# Designing a minibinder against a diatom HPt domain

The target is an HPt (histidine phosphotransfer) domain-containing protein from Bacillariophyta, the diatoms, and the sequence here may be just one domain of it. The site spans a short loop and nearby helices, with acidic side chains beside a hydrophobic patch.

Target sequence: MASAEDVINWDEAMQQCGEDEEFLHELLNDFRGELETQLASIAETIQNPGEAPYHLIMRAAHVVKGAAANLMCGQLRTAAMNLEQTSKQVHEAGGTAAPQDIQAQVQLRYSELQVAVQNYMELLKTLNI

Starting binder, 63 residues: SKEELEKRLAVYAKQLEKVEDPELAREYREALEDFARTGSEEYIRQVNRKAFRKRMKRSAENN

Predicted complex (target, then binder):
Amino acid sequence: MASAEDVINWDEAMQQCGEDEEFLHELLNDFRGELETQLASIAETIQNPGEAPYHLIMRAAHVVKGAAANLMCGQLRTAAMNLEQTSKQVHEAGGTAAPQDIQAQVQLRYSELQVAVQNYMELLKTLNI
Amino acid sequence: SKEELEKRLAVYAKQLEKVEDPELAREYREALEDFARTGSEEYIRQVNRKAFRKRMKRSAENN
């Protein structure tokens, strides 16, 4: 079970922002919007795959991983890293032509990212951000 | 307090290590010196916000 500290390590995030709480709130809200954008992109490509759907998922996960690392969001960073790595592997194995069992691994990692995003949104709501 | 100032300076100095743009790094060092001299955090706070956002943008661009 992810603790609140694993969702956002508040002390570390504050330290990285120079103890500027107003700025941290801005960054956390910007990240909320970024998460919505990236997850919508992933959902769209799952629904209507284009030329390289696993490459797109890999790139979306990479964006989330970078932002999560900067904001000390450990659960999101780990889930995004795993989705990025698995999507890269499936893309290199032929994408939609790859074996279905390895394509299913992407769905598992995506579901873990969705949980991490839900936990992030709930924590922001609890903090009234 | 002097102890709090030293803690704040250390926080910003660590962030300076992450600044890759040479012109921004120079601006950051100037702001850090101003903070150390005056105790006023206004300039360094603004420069730190700019530097942090640039770092986040670069993280997104490495896709």

All structures and outcomes below are computational predictions, with no experimental check.

The binder meets the site through helices 1 and 3. Each variant is built on the best design so far and compared with it, and replacements carry forward only where stated. Residues belong to the binder unless marked as the target's.

## Helix 1 and the edges of the interface

Q: What does E20R do?

A: Predicted binding is about the same. This loop position makes no lasting contact with the target as either glutamate or arginine, which probably explains why reversing its charge matters little.

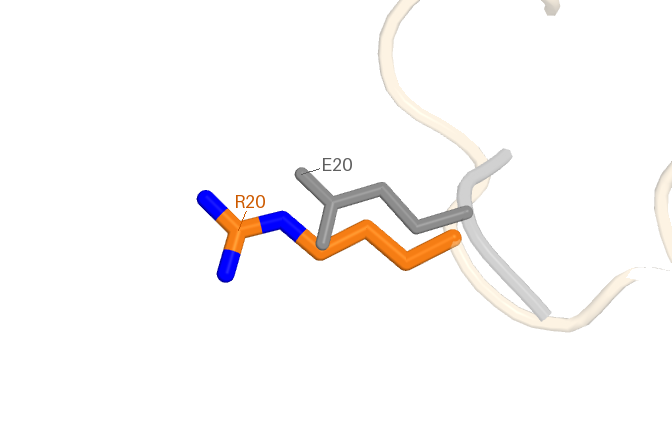
E20R, with the old side chain gray and the new one orange; target residues, blue in other close-ups, are too distant to appear. Throughout, dashed lines are the polar contacts of just the one model drawn; the discussion ignores those that don't recur across predictions.

Q: How does R8A+E41R+R49Q+N62F fare?

A: It is neither a better nor a poorer predicted binder. A8 loses the hydrogen bond to the target's G18 backbone, but R41 supplies one. Q49 trades salt bridges with target D20 and E22 for a hydrogen bond to target D20, while F62 rests against target M58, R59 and H62. Gains may offset losses.

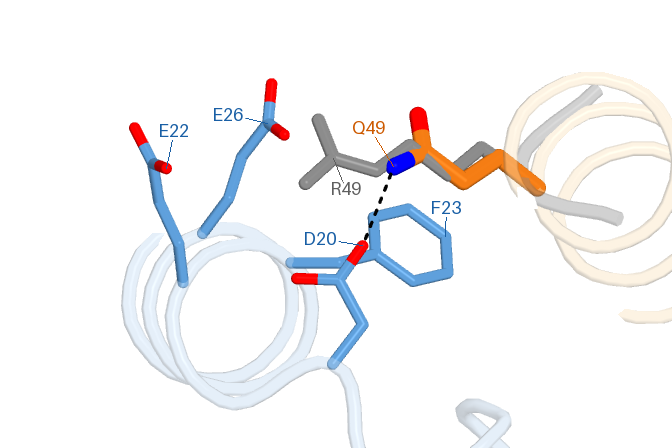
R49Q beside target D20, E22, F23 and E26.

Q: What happens with R8M?

A: The variant is a better predicted binder, and R8M carries forward. In helix 1, methionine still lies against target E19 but gives up arginine's hydrogen bond to the target's G18 backbone. These contacts do not explain the gain.

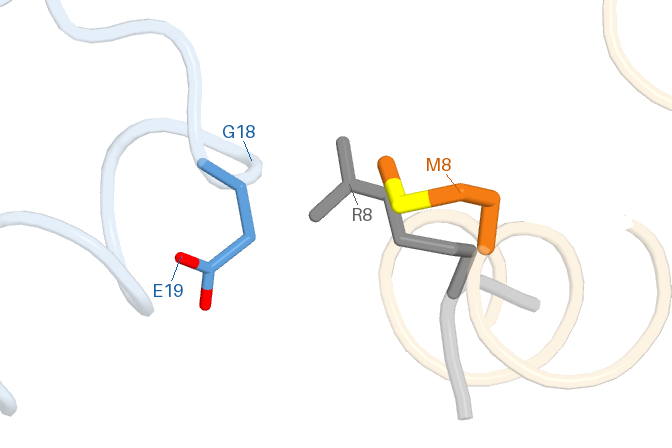
R8M beside target G18 and E19.

## The contact face of helix 3

Q: What comes of Q15M+F52I+R53M+R55M?

A: A far poorer predicted binder results, with no reliable placement on the target. The replacements remove side chains that hydrogen-bond to the target (Q15 and R55), cover its hydrophobic patch (F52) and pair with its E26 and D30 (R53). No single loss can be blamed.

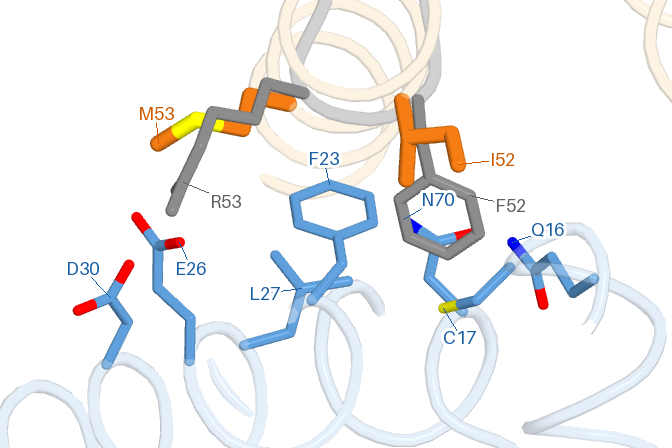
F52I and R53M with target residues including F23, E26, L27 and D30.

Q: And R45V+F52Y+R53K+R55A?

A: This too is a far poorer predicted binder, and its position is too uncertain to assign contacts. Besides altering F52 and R53, it removes the arginines that touch target D20 (R45) and hydrogen-bond to target Q16 and N70 (R55). Their effects cannot be separated here.

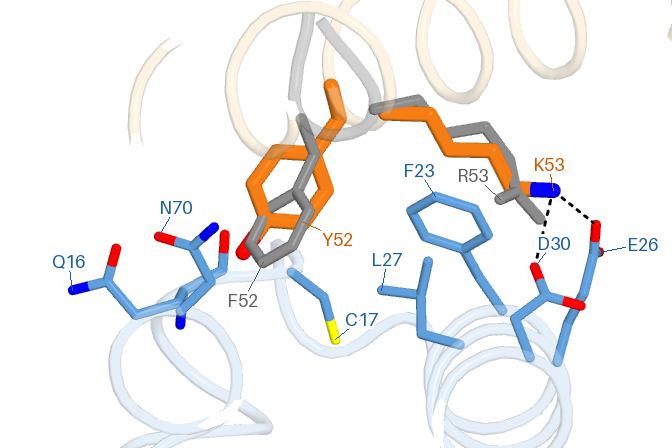
F52Y and R53K with target residues including F23, E26, L27 and D30.

Q: What is the effect of K7R+A13S+Q46K+S59Q?

A: It makes a better predicted binder, and all four replacements are kept. R7 grazes target E19, positions 13 and 46 stay out of contact, and Q59 loses serine's hydrogen bond to target N70. Elsewhere, Q15 and N63 gain hydrogen bonds to the target's Q16 backbone and H62 respectively, so the benefit may be indirect.

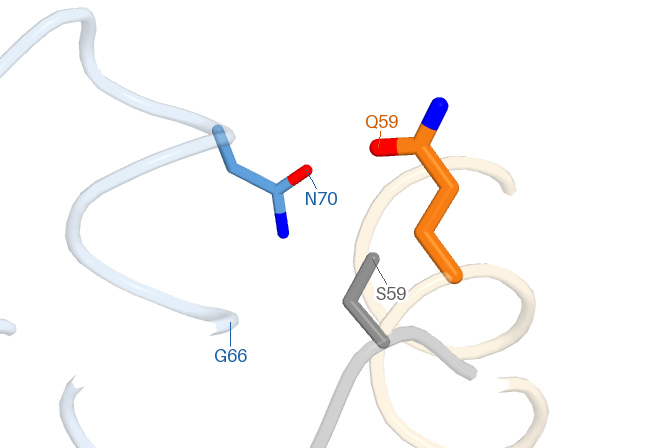
S59Q beside target G66 and N70.

Q: Where does Q15V+F52L+M56Q+Q59S lead?

A: To a much poorer predicted binder. V15 cannot make glutamine's side-chain hydrogen bonds, and L52 keeps target C17 and F23 but loses target Q16 and L27. Both Q56 and S59 hydrogen-bond to target N70, apparently without making up the difference.

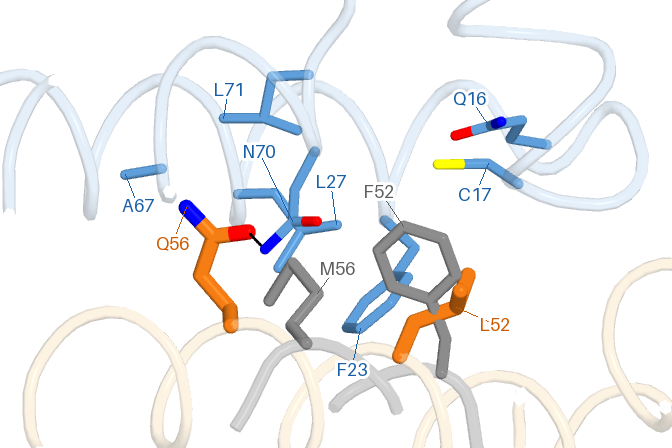
F52L and M56Q with target residues including C17, F23, L27 and N70.

## Around the target's loop

Q: What does Q15K do on its own?

A: The design becomes a far poorer predicted binder. Like glutamine, lysine at this helix 1 position hydrogen-bonds to the backbone of target Q15 and Q16, though it leans on target Q16 instead of G18. Such similar contacts hardly explain the drop; the added charge or length may fit badly.

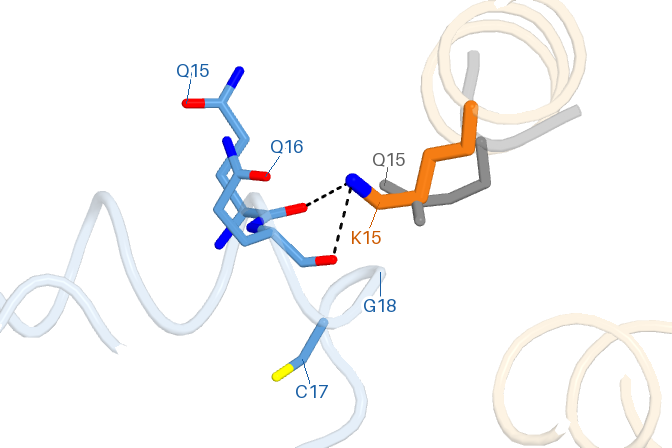
Binder Q15K beside target Q15, Q16, C17 and G18.

Q: How does M8R+Q15I+N48H+K57R compare?

A: It is a much poorer predicted binder. R8 regains its hydrogen bond to target G18, but nonpolar I15 only brushes the backbone that glutamine holds. H48 shifts a hydrogen bond from the target's C17 backbone to that of Q16, and R57 stays clear. Position 15 is a plausible contributor, as is undoing R8M.

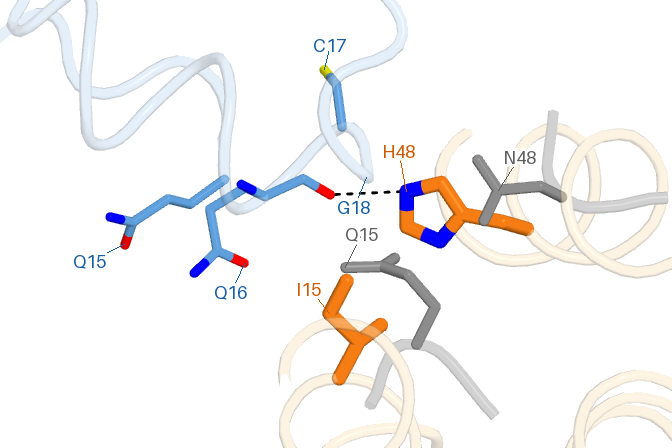
Binder Q15I and N48H beside target Q15, Q16, C17 and G18.

Q: What about R7H?

A: Predicted binding is essentially unchanged. Histidine sits against target E19 and hydrogen-bonds to it, where arginine only skims it. An extra contact at the rim need not improve a design.

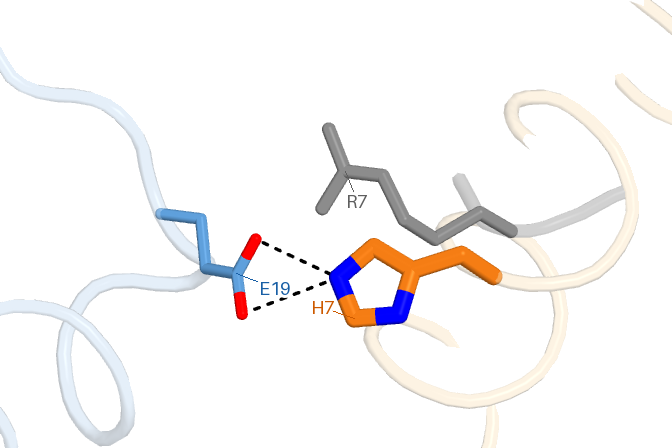
R7H beside target E19.

## The hydrophobic patch and its polar border

Q: What follows from R53E?

A: A far poorer predicted binder. Glutamate on helix 3 still touches target F23, but the salt bridges to target E26 and D30 disappear, and R49 loses its bridge to target E22. A negative charge is probably repelled by this acidic stretch.

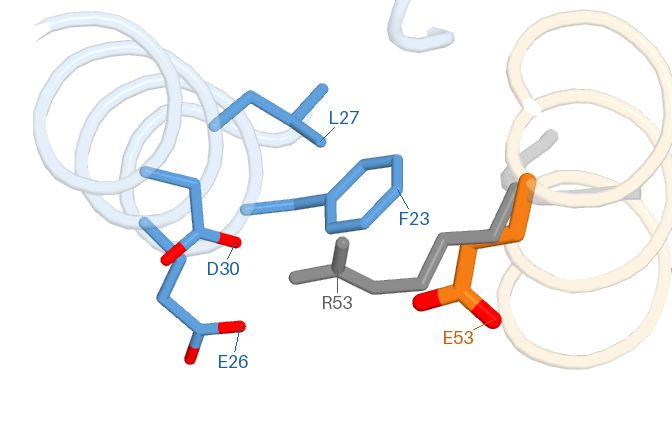
R53E beside target F23, E26, L27 and D30.

Q: How does F52Y fare alone?

A: It is an equally good predicted binder, or nearly so. Tyrosine covers target Q16, C17, F23 and L27 as phenylalanine does, suggesting room for the hydroxyl. F52Y alone is therefore unlikely to explain the outcome of R45V+F52Y+R53K+R55A.

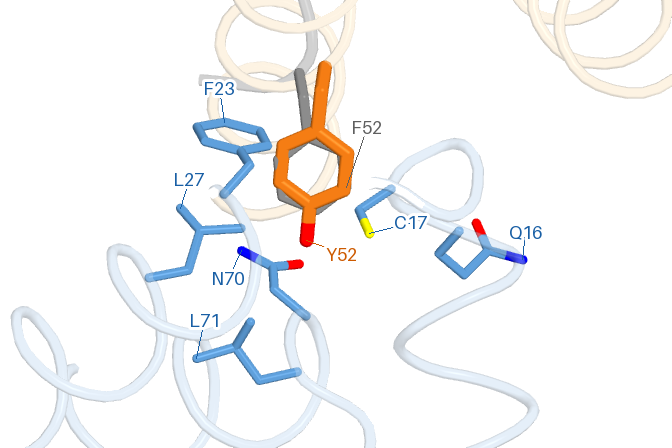
F52Y with target residues including Q16, C17, F23 and L27.

Q: What happens with Q15T?

A: This variant is a far poorer predicted binder. Threonine makes no sustained target contact, and a new salt bridge from R7 to target E19 does not rescue it. Although polar, threonine seems too short to reach the backbone that glutamine hydrogen-bonds to.

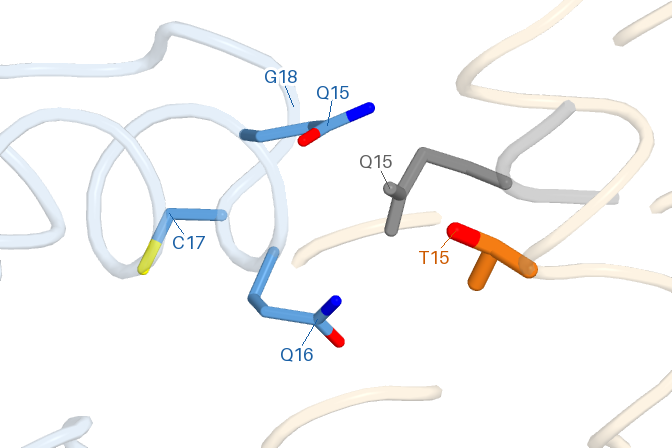
Binder Q15T beside target Q15, Q16, C17 and G18.

Q: What does M8N+K18N+R45N+Q59I give?

A: It gives a much poorer predicted binder, with no dependable bound arrangement. Beforehand, K18 hydrogen-bonds to target Q16 and R45 lies against target D20, while M8 and Q59 make only glancing contact. Shortening the positive side chains and removing their charge may hurt near an acidic site, but neither replacement is tested alone.

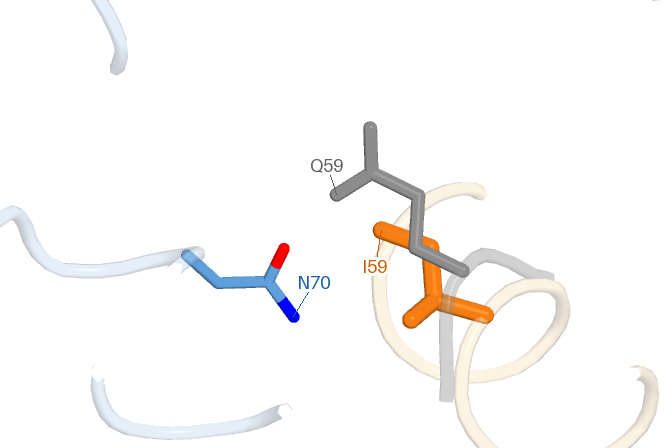
Q59I beside target N70, with the variant superimposed on the earlier design's pose.

Q: And V11R+F52T+M56I+N63K?

A: The result is again a far poorer predicted binder. R11 keeps target E19 but loses valine's contact with target G18, and T52 touches only target F23. I56 preserves methionine's contacts, and K63 keeps the backbone hydrogen bond to target H62. Greater polarity at 11 or 52 may be the cost.

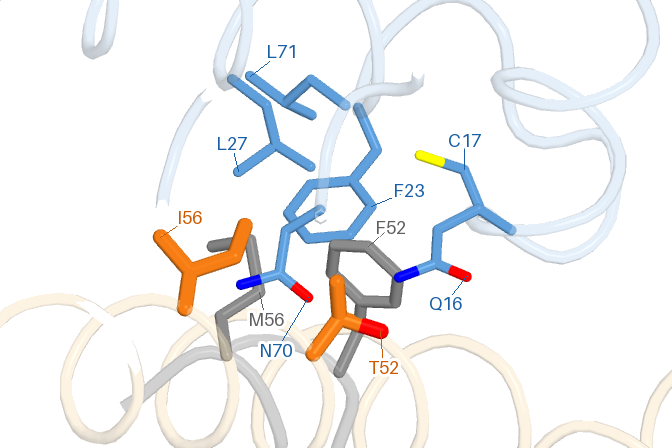
F52T and M56I with target residues including F23, L27 and N70.

Q: What is the effect of R49N?

A: It makes a much poorer predicted binder. Asparagine stays against target F23 but exchanges salt bridges with target D20 and E22 for a hydrogen bond to target D20. Q15 and N48 also lose hydrogen bonds to the target's backbone. Since the longer glutamine is tolerated in R8A+E41R+R49Q+N62F, reach or accompanying replacements may matter as well as charge.

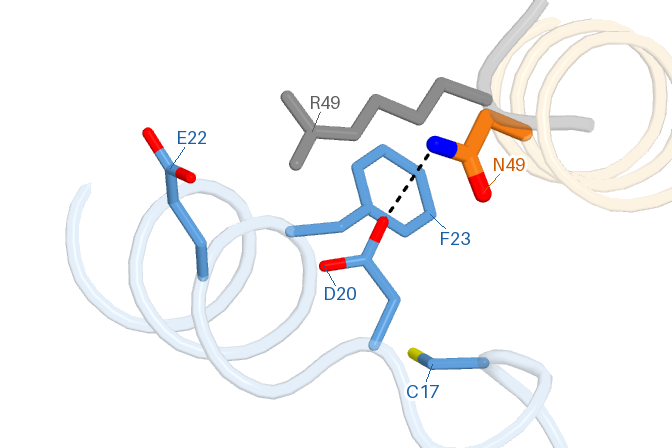
R49N beside target C17, D20, E22 and F23.

Q: How does E6L+N48H+R53Y+Q59S compare?

A: It is a poorer predicted binder. Y53 lies on target F23 and L27 and hydrogen-bonds to target E26, but cannot form arginine's salt bridges, a likely cost. H48 again switches to the target's Q16 backbone, S59 bonds to target N70, and L6 is out of contact.

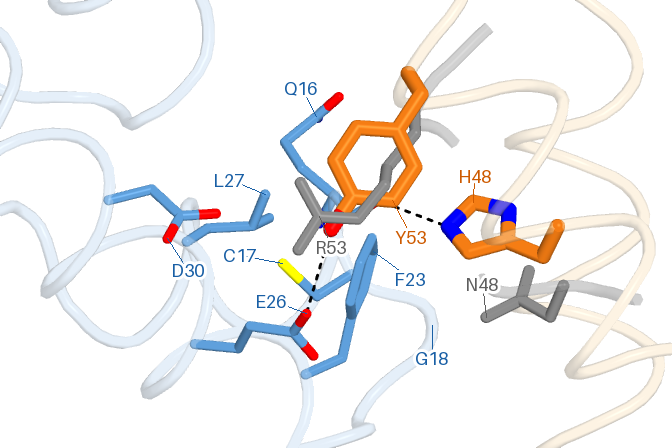
R53Y and N48H with target residues including Q16, C17, F23, E26 and D30.

Q: What does F52V do?

A: It yields a better predicted binder and carries forward. Valine retains only target F23 among the ring's partners. Meanwhile R55 gains a hydrogen bond to target Q16 as K18 loses one, and the M56 backbone bonds to target N70. A compact hydrophobic side chain may let helix 3 settle more favorably.

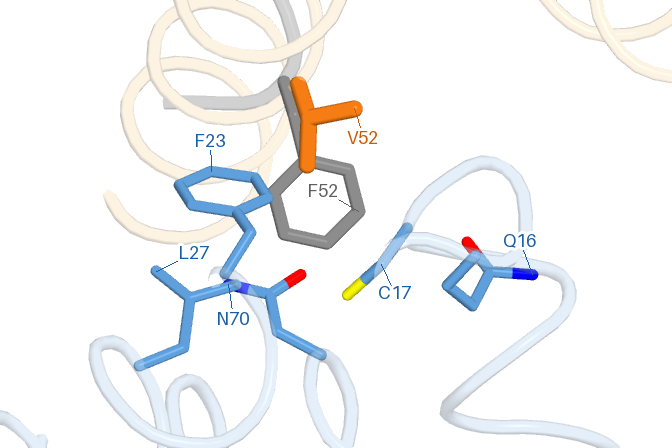
F52V beside target Q16, C17, F23, L27 and N70.

Q: What comes of V11T+Q15S+R55M+N63W?

A: This is a far poorer predicted binder. S15 and M55 lose their predecessors' hydrogen bonds to target Q15 and Q16 respectively, and T11 no longer touches target E19. W63 rests on target H62 without the earlier backbone hydrogen bond. The lost polar contacts probably contribute.

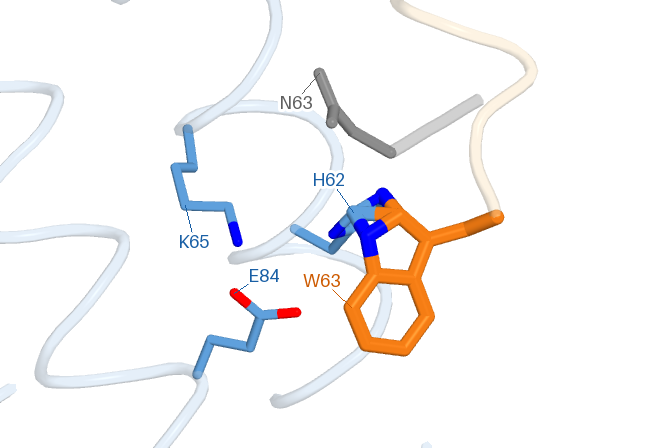
N63W beside target H62, K65 and E84, with the old binder superimposed on the new pose.

## The whole interface

The best design overall carries K7R+R8M+A13S+Q46K+F52V+S59Q. It is a far better predicted binder than the start, and its interface is modelled with confidence.

Final sequence: SKEELERMLAVYSKQLEKVEDPELAREYREALEDFARTGSEEYIRKVNRKAVRKRMKRQAENN

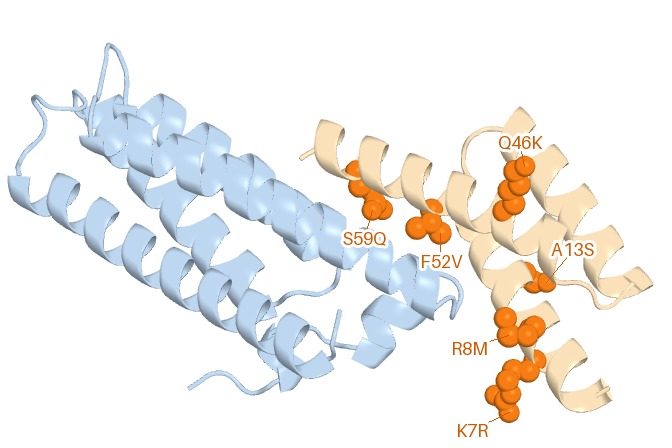
The final complex, with the target pale blue, the binder pale orange and side chains that differ from the start as orange spheres.

On helix 1, the predictions favor glutamine at 15, a neutral side chain long enough to hydrogen-bond to the target's backbone just before its loop. Every variant that replaces it is a far poorer predicted binder, including those with only lysine or threonine substituted. Nearby, V11 fits against target G18 and E19, and methionine is preferred to arginine at 8.

On helix 3, they favor arginines at 49 and 53, which lie across target F23 and between them pair with target D20, E22, E26 and D30. Position 52 does best with small, hydrophobic valine, although aromatic rings touch more of the target. N48 and R55 add hydrogen bonds to the target's backbone, R45 meets target D20, and M56 covers target L27, N70 and L71, though none of these, nor V11, is replaced alone.

The predictions argue against an acidic side chain at 53, a short neutral one at 49, and giving up glutamine at 15. They favor a compact hydrophobic contact on target F23, flanked by long positive side chains and hydrogen bonds to the target's backbone.